Substitutions at a nanobody interface

The target is a YCII-related domain-containing protein: MAYFVVTFGRGPRWSPDCPRRARDGWDEHAAFMDGLVRRGVVLLGGPLGDDVDEGPALVLVAADDAQAAASAFRGDPWHGTVLVTERVTRWTLWLGEPPAPA

The starting nanobody, numbered sequentially like the target: QVQLVESGGALVQPGGSLRLSCAASGFDLDLFQTRWYRQAPGKEREWVAGMRGGSDSTSYEDSVKGRFTISRDDARNTVYLQMNSLKPEDTAVYYCNVLIDDDYWGQGTQVTVSS

Modelled complex:
Amino acid sequence: MAYFVVTFGRGPRWSPDCPRRARDGWDEHAAFMDGLVRRGVVLLGGPLGDDVDEGPALVLVAADDAQAAASAFRGDPWHGTVLVTERVTRWTLWLGEPPAPA
Amino acid sequence: QVQLVESGGALVQPGGSLRLSCAASGFDLDLFQTRWYRQAPGKEREWVAGMRGGSDSTSYEDSVKGRFTISRDDARNTVYLQMNSLKPEDTAVYYCNVLIDDDYWGQGTQVTVSS
Repeated sequence: MAYFVVTFGRGPRWSPDCPRRARDGWDEHAAFMDGLVRRGVVLLGGPLGDDVDEGPALVLVAADDAQAAASAFRGDPWHGTVLVTERVTRWTLWLGEPPAPA
Repeated sequence: QVQLVESGGALVQPGGSLRLSCAASGFDLDLFQTRWYRQAPGKEREWVAGMRGGSDSTSYEDSVKGRFTISRDDARNTVYLQMNSLKPEDTAVYYCNVLIDDDYWGQGTQVTVSS
């Protein structure tokens, strides 16, 4: 078990100038992500930068490897449509404590 | 272990077609951003085409739009570059690339477009 930072960028169905939570399929996406949080797969997540509606998103994942971390999102209605995986980076925590699973 | 192996490079005449292949191992291609780059003699490596992670969404450098097509066969874990209407300026070593935590590269395959 290790920690991975997964960064998401805009997918082909990304609508410009739309509040993030108003995009098509938000409720289904949020329910999927909440399920990952309840299972302890996702520990933290949210948009990066000052523009929360247009910026990239970052999610902290507990997984065995980068393949597993990326695979966790296959069932998300936003995966490959509204969001795409940009980068999956192993994060070795030397400082602080990881968030406890929900 | 992440590995990428390109093949299909050849000598072709202007106006010809060629299909490059990149066989991947150690990861599933559909999960990560995959790309083709090329490097002509004496020039820097340049991006040619890409596919987004988790998506069939594709993008192309302007000079190859309408001539080149990137595609993926998930069952074979292989990404392709179909190159049509080839020009002498397309002469280069073509590299397959995947972005995970960092860029991973194949060894390249030579494409030469000459009369």

All structures and outcomes here come from computed predictions, with no affinity measured.

1. What does D28Y+G53S do to the starting design? Predicted affinity stays about level. In the binder's CDR1, Tyr28 keeps the packing and backbone hydrogen bond with target Gln67, but loses aspartate's second bond to Gln67 and its salt bridge to target Arg74. In CDR2, Ser53 still bonds to the backbone of target Thr85, while CDR3 loses contacts with target Arg87 and Val88. These losses do not explain the even result. The starting design remains the running best.

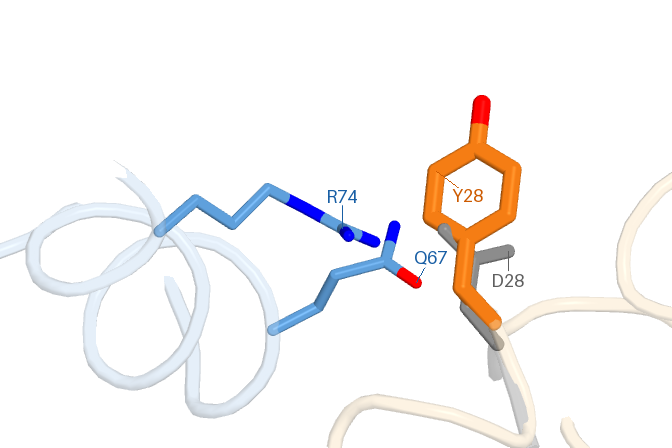
D28Y near target Gln67 and Arg74, with the old side chain in gray, the new one in orange and target residues in blue. Only one of the repeated predictions is pictured each time, with dashes for its possible hydrogen bonds; the text follows the consensus of the predictions, so the two can differ.

2. How does Q33H+S57I fare? The design is far less likely to bind, by the model. Binder Gln33 had hydrogen-bonded to target Glu86, and binder Ser57 had rested against target Pro12. The variant cannot be placed reliably on the target, so there are no new contacts to compare. Isoleucine might crowd a spot that accommodates serine, but this trial cannot separate the two substitutions. Neither is kept.

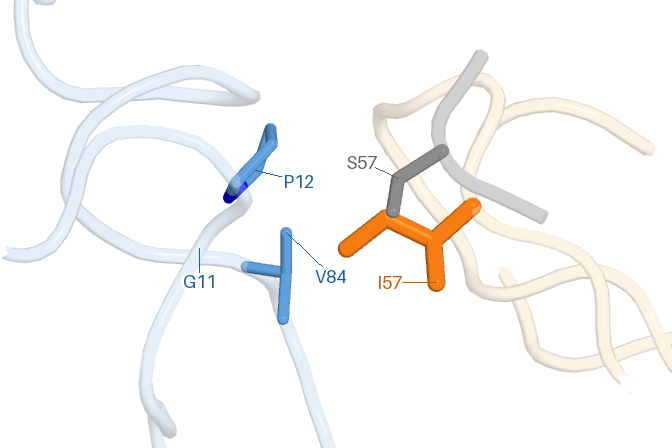
S57I beside target Gly11, Pro12 and Val84.

3. What follows from G26S+R52A? Predicted affinity rises, and this becomes the running best. Binder Ser26 only grazes target Gln67, where glycine made no lasting contact. Binder Ala52 still packs against target Val84, but gives up arginine's salt bridge to target Glu86 and its hydrogen bond to the backbone of target Arg10. Perhaps those bonds did not repay the cost of confining a long, charged side chain, though Ser26 may also contribute.

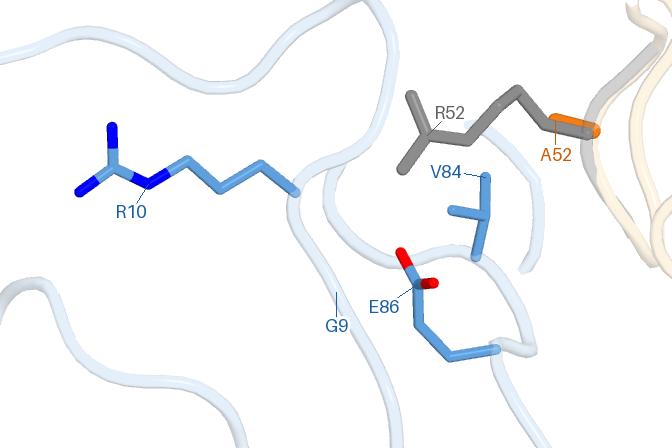
R52A with target Gly9, Arg10, Val84 and Glu86.

4. Does S26N change the picture? The nanobody is predicted to bind worse. Serine's faint touch on target Gln67 disappears, and asparagine finds no stable partner on the target. So small a contact hardly explains the decline, which may instead reflect how this residue shapes the start of CDR1. Ser26 stays.

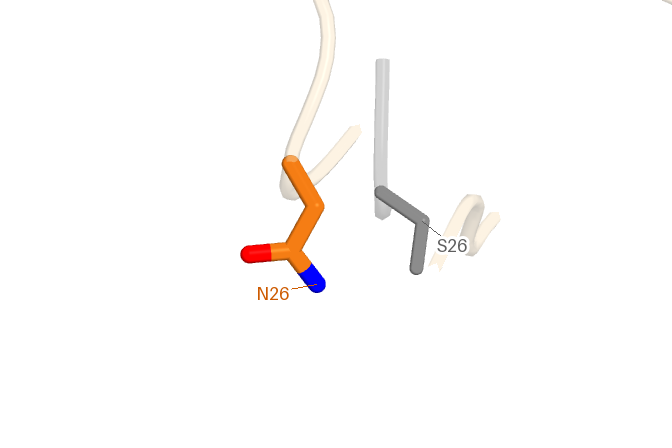
S26N, with no target residue close enough to be drawn.

5. What happens with A52F in CDR2? Predicted affinity falls. Phenylalanine packs against target Val84, just as alanine does, and gains no other partner. A plausible reading is that the ring adds bulk near the charged target Glu86 while offering it no hydrogen bond. The running best keeps Ala52.

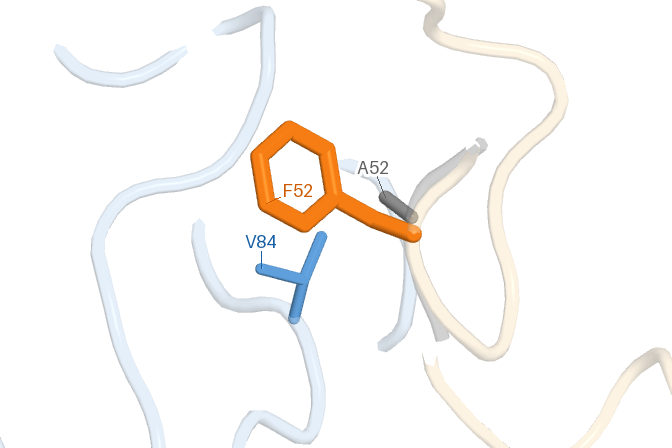
A52F next to target Val84.

6. What about L99P in CDR3? The design is more likely to bind, by the model, and takes over as the running best. Pro99 keeps leucine's packing on target Arg87 and makes a backbone-to-backbone hydrogen bond with target Val88, while binder Ile100 loses its own. Binder Asp101 swaps packing on target Thr89 for a bond to the backbone of target Arg90, and binder Phe32 reaches target Ala66. Proline restricts backbone motion, so it may hold the loop in a shape that suits this target strand. The gain comes even though binder Gly53 loses its bond to target Thr85 and binder Arg35 draws near the like-charged target Arg87.

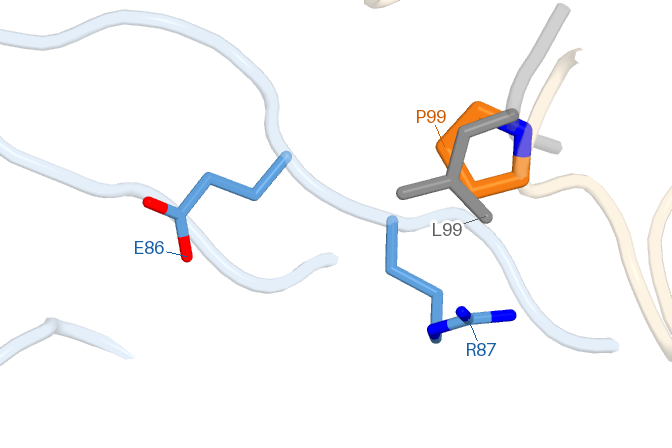
L99P beside target Glu86 and Arg87.

7. Where does S57G+D103Y lead? Predicted affinity drops steeply, and the model finds no convincing arrangement of the complex. Binder Ser57 had packed against target Pro12, and binder Asp103 had formed a salt bridge with target Arg87. Glycine removes the first side chain and may loosen CDR2, while tyrosine removes the charge from the second. Either could be responsible, and both are discarded.

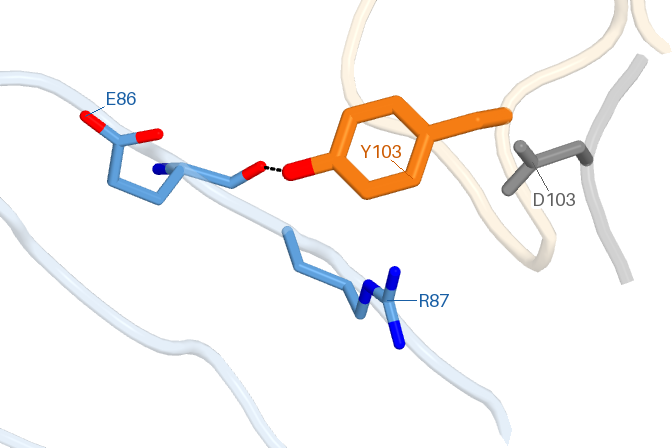
D103Y near target Glu86 and Arg87.

8. How does CDR2 respond to A52Y+S55T? The pair is predicted to bind better and becomes the running best. Tyr52 retains the contact with target Val84 and adds both packing and a hydrogen bond with target Glu86. Thr55 keeps serine's packing on target Gly80, bonds to its backbone and also reaches target Pro12. In CDR1, Phe27 gains a contact with target Gln67, and Gln33 a bond to Glu86. Tyrosine's hydroxyl may supply what phenylalanine lacked, and threonine's methyl may improve the fit, but the credit belongs to the pair.

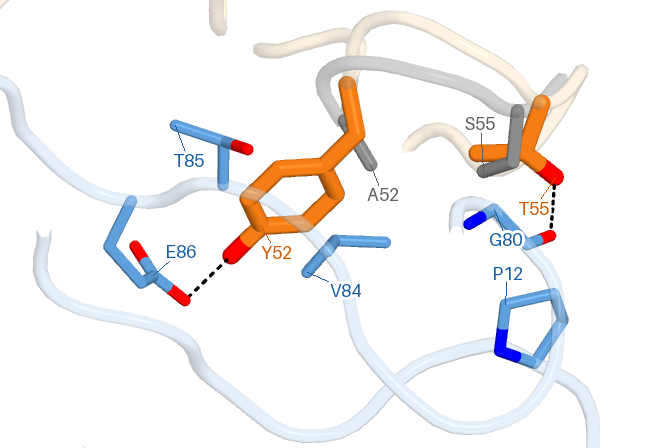
A52Y+S55T with target Pro12, Gly80, Val84, Thr85 and Glu86.

9. What does Q33H do on its own? Predicted binding is essentially unchanged. Binder Gln33 bonds to both the side chain and the backbone of target Glu86, whereas histidine keeps only the side-chain bond, which appears to suffice. This points toward S57I as the trouble in trial 2, although the rest of the binder has changed since then. Gln33 stays.

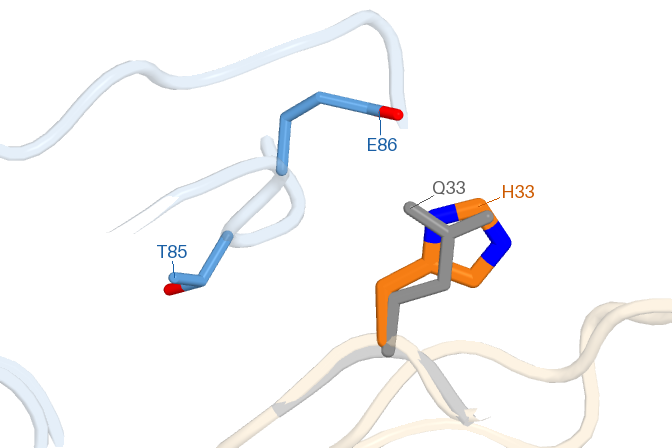
Q33H beside target Thr85 and Glu86.

10. What comes of F27I+D28L in CDR1? The design is about as likely to bind as before, by the model. Ile27 only brushes target Gln67, against which phenylalanine packed, though binder Phe32 now reaches that residue. Leu28 preserves the packing and backbone bond with Gln67 but loses the other hydrogen bond and the salt bridge to target Arg74. Together with trial 1, this suggests that the charge at binder position 28 is dispensable. The running best stands.

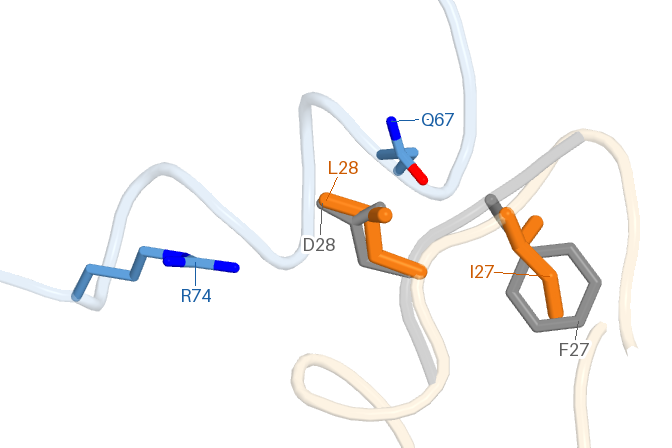
F27I+D28L near target Gln67 and Arg74.

11. And F32Q+G54V? The nanobody is predicted to bind much worse, with no dependable placement on the target. Binder Phe32 had covered target Ala66, Ala70 and Val88, a nonpolar patch that polar glutamine probably suits poorly. Binder Gly54 had lightly touched target His79 and Gly80, and a branched valine could strain the CDR2 loop there. Their separate effects are unknown, and neither is carried forward.

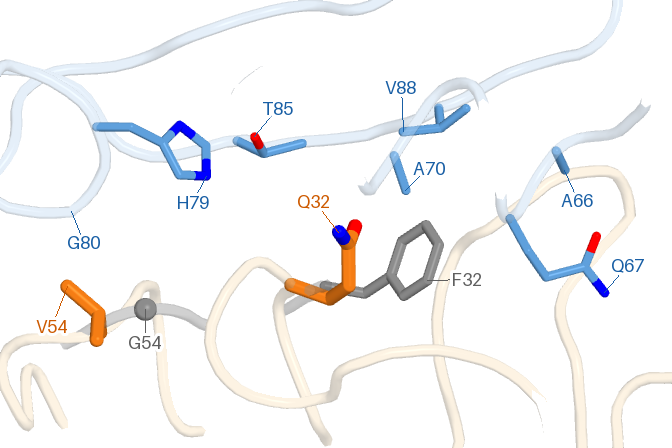
F32Q+G54V with target residues including Ala66, Ala70, His79, Gly80 and Val88.

12. How does the model judge F27Y+F32L? Predicted affinity declines. Binder Tyr27 makes only a glancing contact with target Gln67. Binder Leu32 keeps target Val88 but leaves Ala66 and Ala70 on the helix for Thr85 and Arg87 on the strand, and binder Gln33 loses a hydrogen bond to target Glu86. Leucine may be too small to span helix and strand, though Tyr27 could share the blame. Both phenylalanines remain.

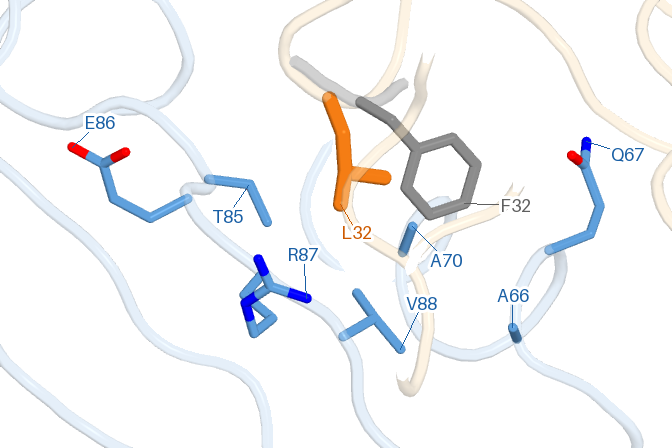
F32L among target residues including Ala66, Ala70, Thr85, Arg87 and Val88.

13. What is the effect of D30E+L31I? This version is less likely to bind, by the model. Binder Glu30 preserves aspartate's salt bridge to target Arg74. Binder Ile31 still packs on target Gln67 and Ala70 but loses leucine's contacts with Ser71 and Arg74, while binder Phe32 picks up Gln67. Isoleucine branches closer to the backbone and may cover less of the helix, although the longer glutamate could carry a cost too. The pair is set aside.

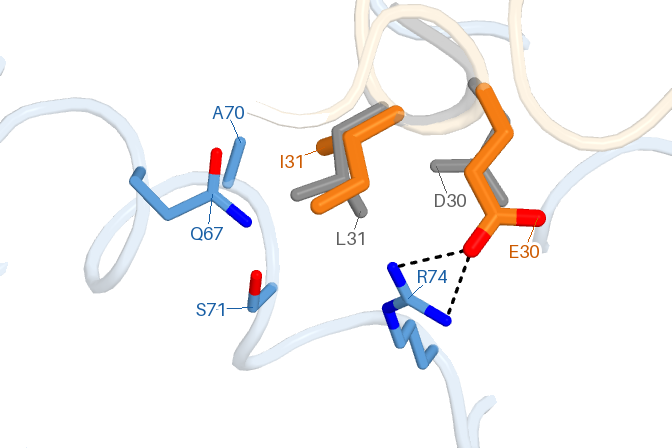
D30E+L31I along target Gln67, Ala70, Ser71 and Arg74.

14. What if P99L restores the original CDR3 residue? Predicted affinity goes down. Leucine still packs on target Arg87, but the backbone bond to target Val88 passes back to binder Ile100. Binder Asp101 trades its bond to target Arg90 for packing on Thr89, and binder Phe27 leaves target Gln67. Moving binder Arg35 away from Arg87 does not compensate. Proline is thus favored in two backgrounds, probably for the loop shape it sets, and it stays.

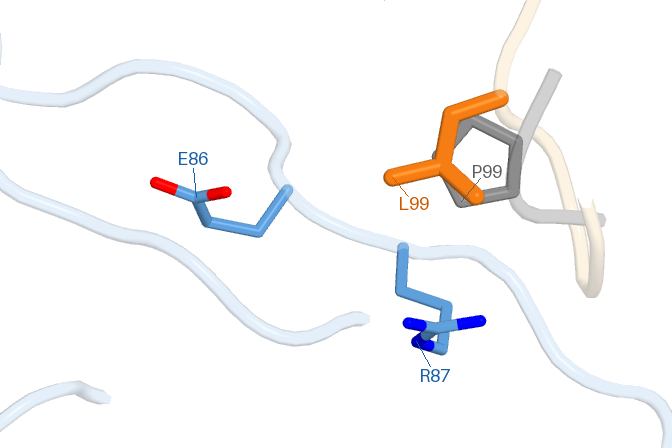
P99L next to target Glu86 and Arg87.

15. How does F27Y+T55Y turn out? The design is far less likely to bind, by the model. Binder Tyr27 packs on target Ala66 as well as Gln67. Binder Tyr55 still touches target Gly80 but loses threonine's bond to its backbone and the packing on target Pro12, and binder Pro99 loses contact with target Arg87. The ring at 55 may be too large beside these target loops, but F27Y also appeared in trial 12 and cannot be cleared. Neither is adopted.

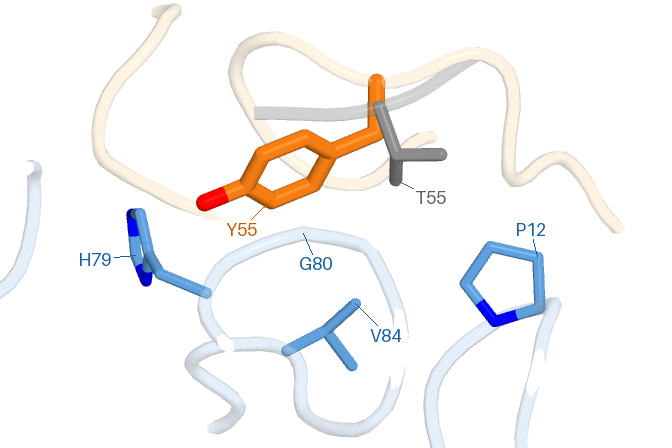
T55Y near target Pro12, His79, Gly80 and Val84.

16. What results from F32W+R35G? Predicted affinity falls sharply, and the model cannot settle on a bound arrangement. Binder Phe32 had fitted against target Ala66, Ala70 and Val88, where tryptophan may be too bulky. Glycine removes the like charge that binder Arg35 held near target Arg87, but could also weaken the nanobody's own strand. The cause remains unresolved, and the running best is unchanged.

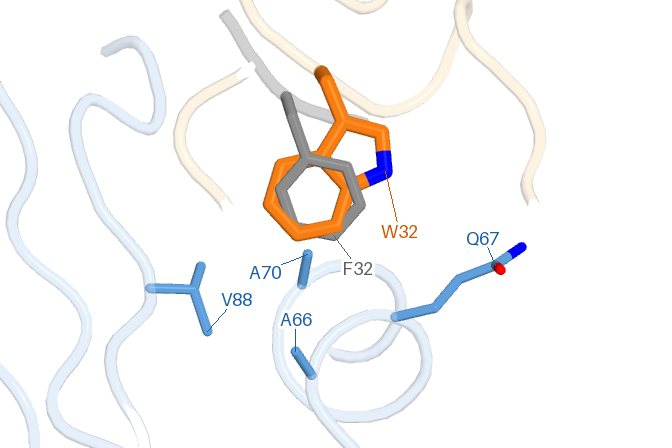
F32W beside target Ala66, Gln67, Ala70 and Val88.

The overall best is the design from trial 8, which carries G26S+R52Y+S55T+L99P relative to the start. It is predicted to bind far better than the starting nanobody, with a confidently modelled interface.

Its sequence is: QVQLVESGGALVQPGGSLRLSCAASSFDLDLFQTRWYRQAPGKEREWVAGMYGGTDSTSYEDSVKGRFTISRDDARNTVYLQMNSLKPEDTAVYYCNVPIDDDYWGQGTQVTVSS

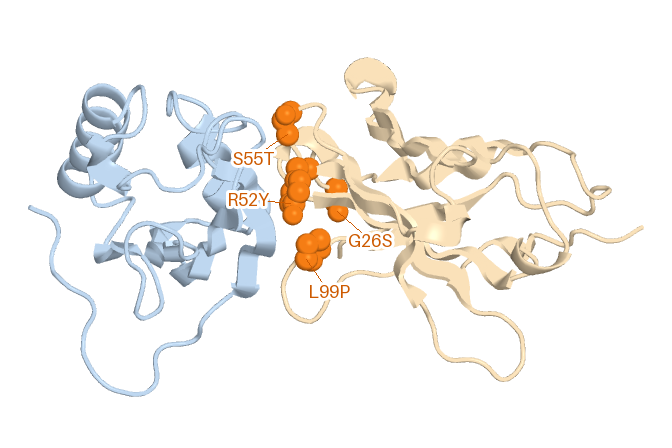
The whole final complex, with the target in pale blue, the binder in pale orange and the side chains that differ from the start as orange spheres.

What does this target want from a binder? On the target helix, the predictions favor nonpolar cover from CDR1: Leu31 along target Gln67, Ala70, Ser71 and Arg74, and Phe32 reaching from target Ala66 and Ala70 across to Val88. Binder Asp30 supplies an acidic partner for Arg74, while position 28 tolerates uncharged replacements in the pairs tried.

Along the target strand, the predictions favor backbone hydrogen bonds from binder Pro99 and Asp101, and the proline is the best-supported single choice. Target Glu86 is well served by hydrogen-bond donors, namely Tyr52 and either glutamine or histidine at binder position 33, while binder Asp103 matches the charge of target Arg87. By the target loops at Pro12 and Gly80, a compact hydroxyl-bearing Thr55 is favored, together with Tyr52.

The predictions argue directly against Asn26, Phe52 and Leu99 in the binder. They also advise caution about replacing Leu31, Phe32, Gly54 or Ser57, putting a large ring at 55, introducing Tyr27 or Glu30, or removing the side chain of Arg35 or the charge of Asp103, although each of these warnings rests on paired substitutions.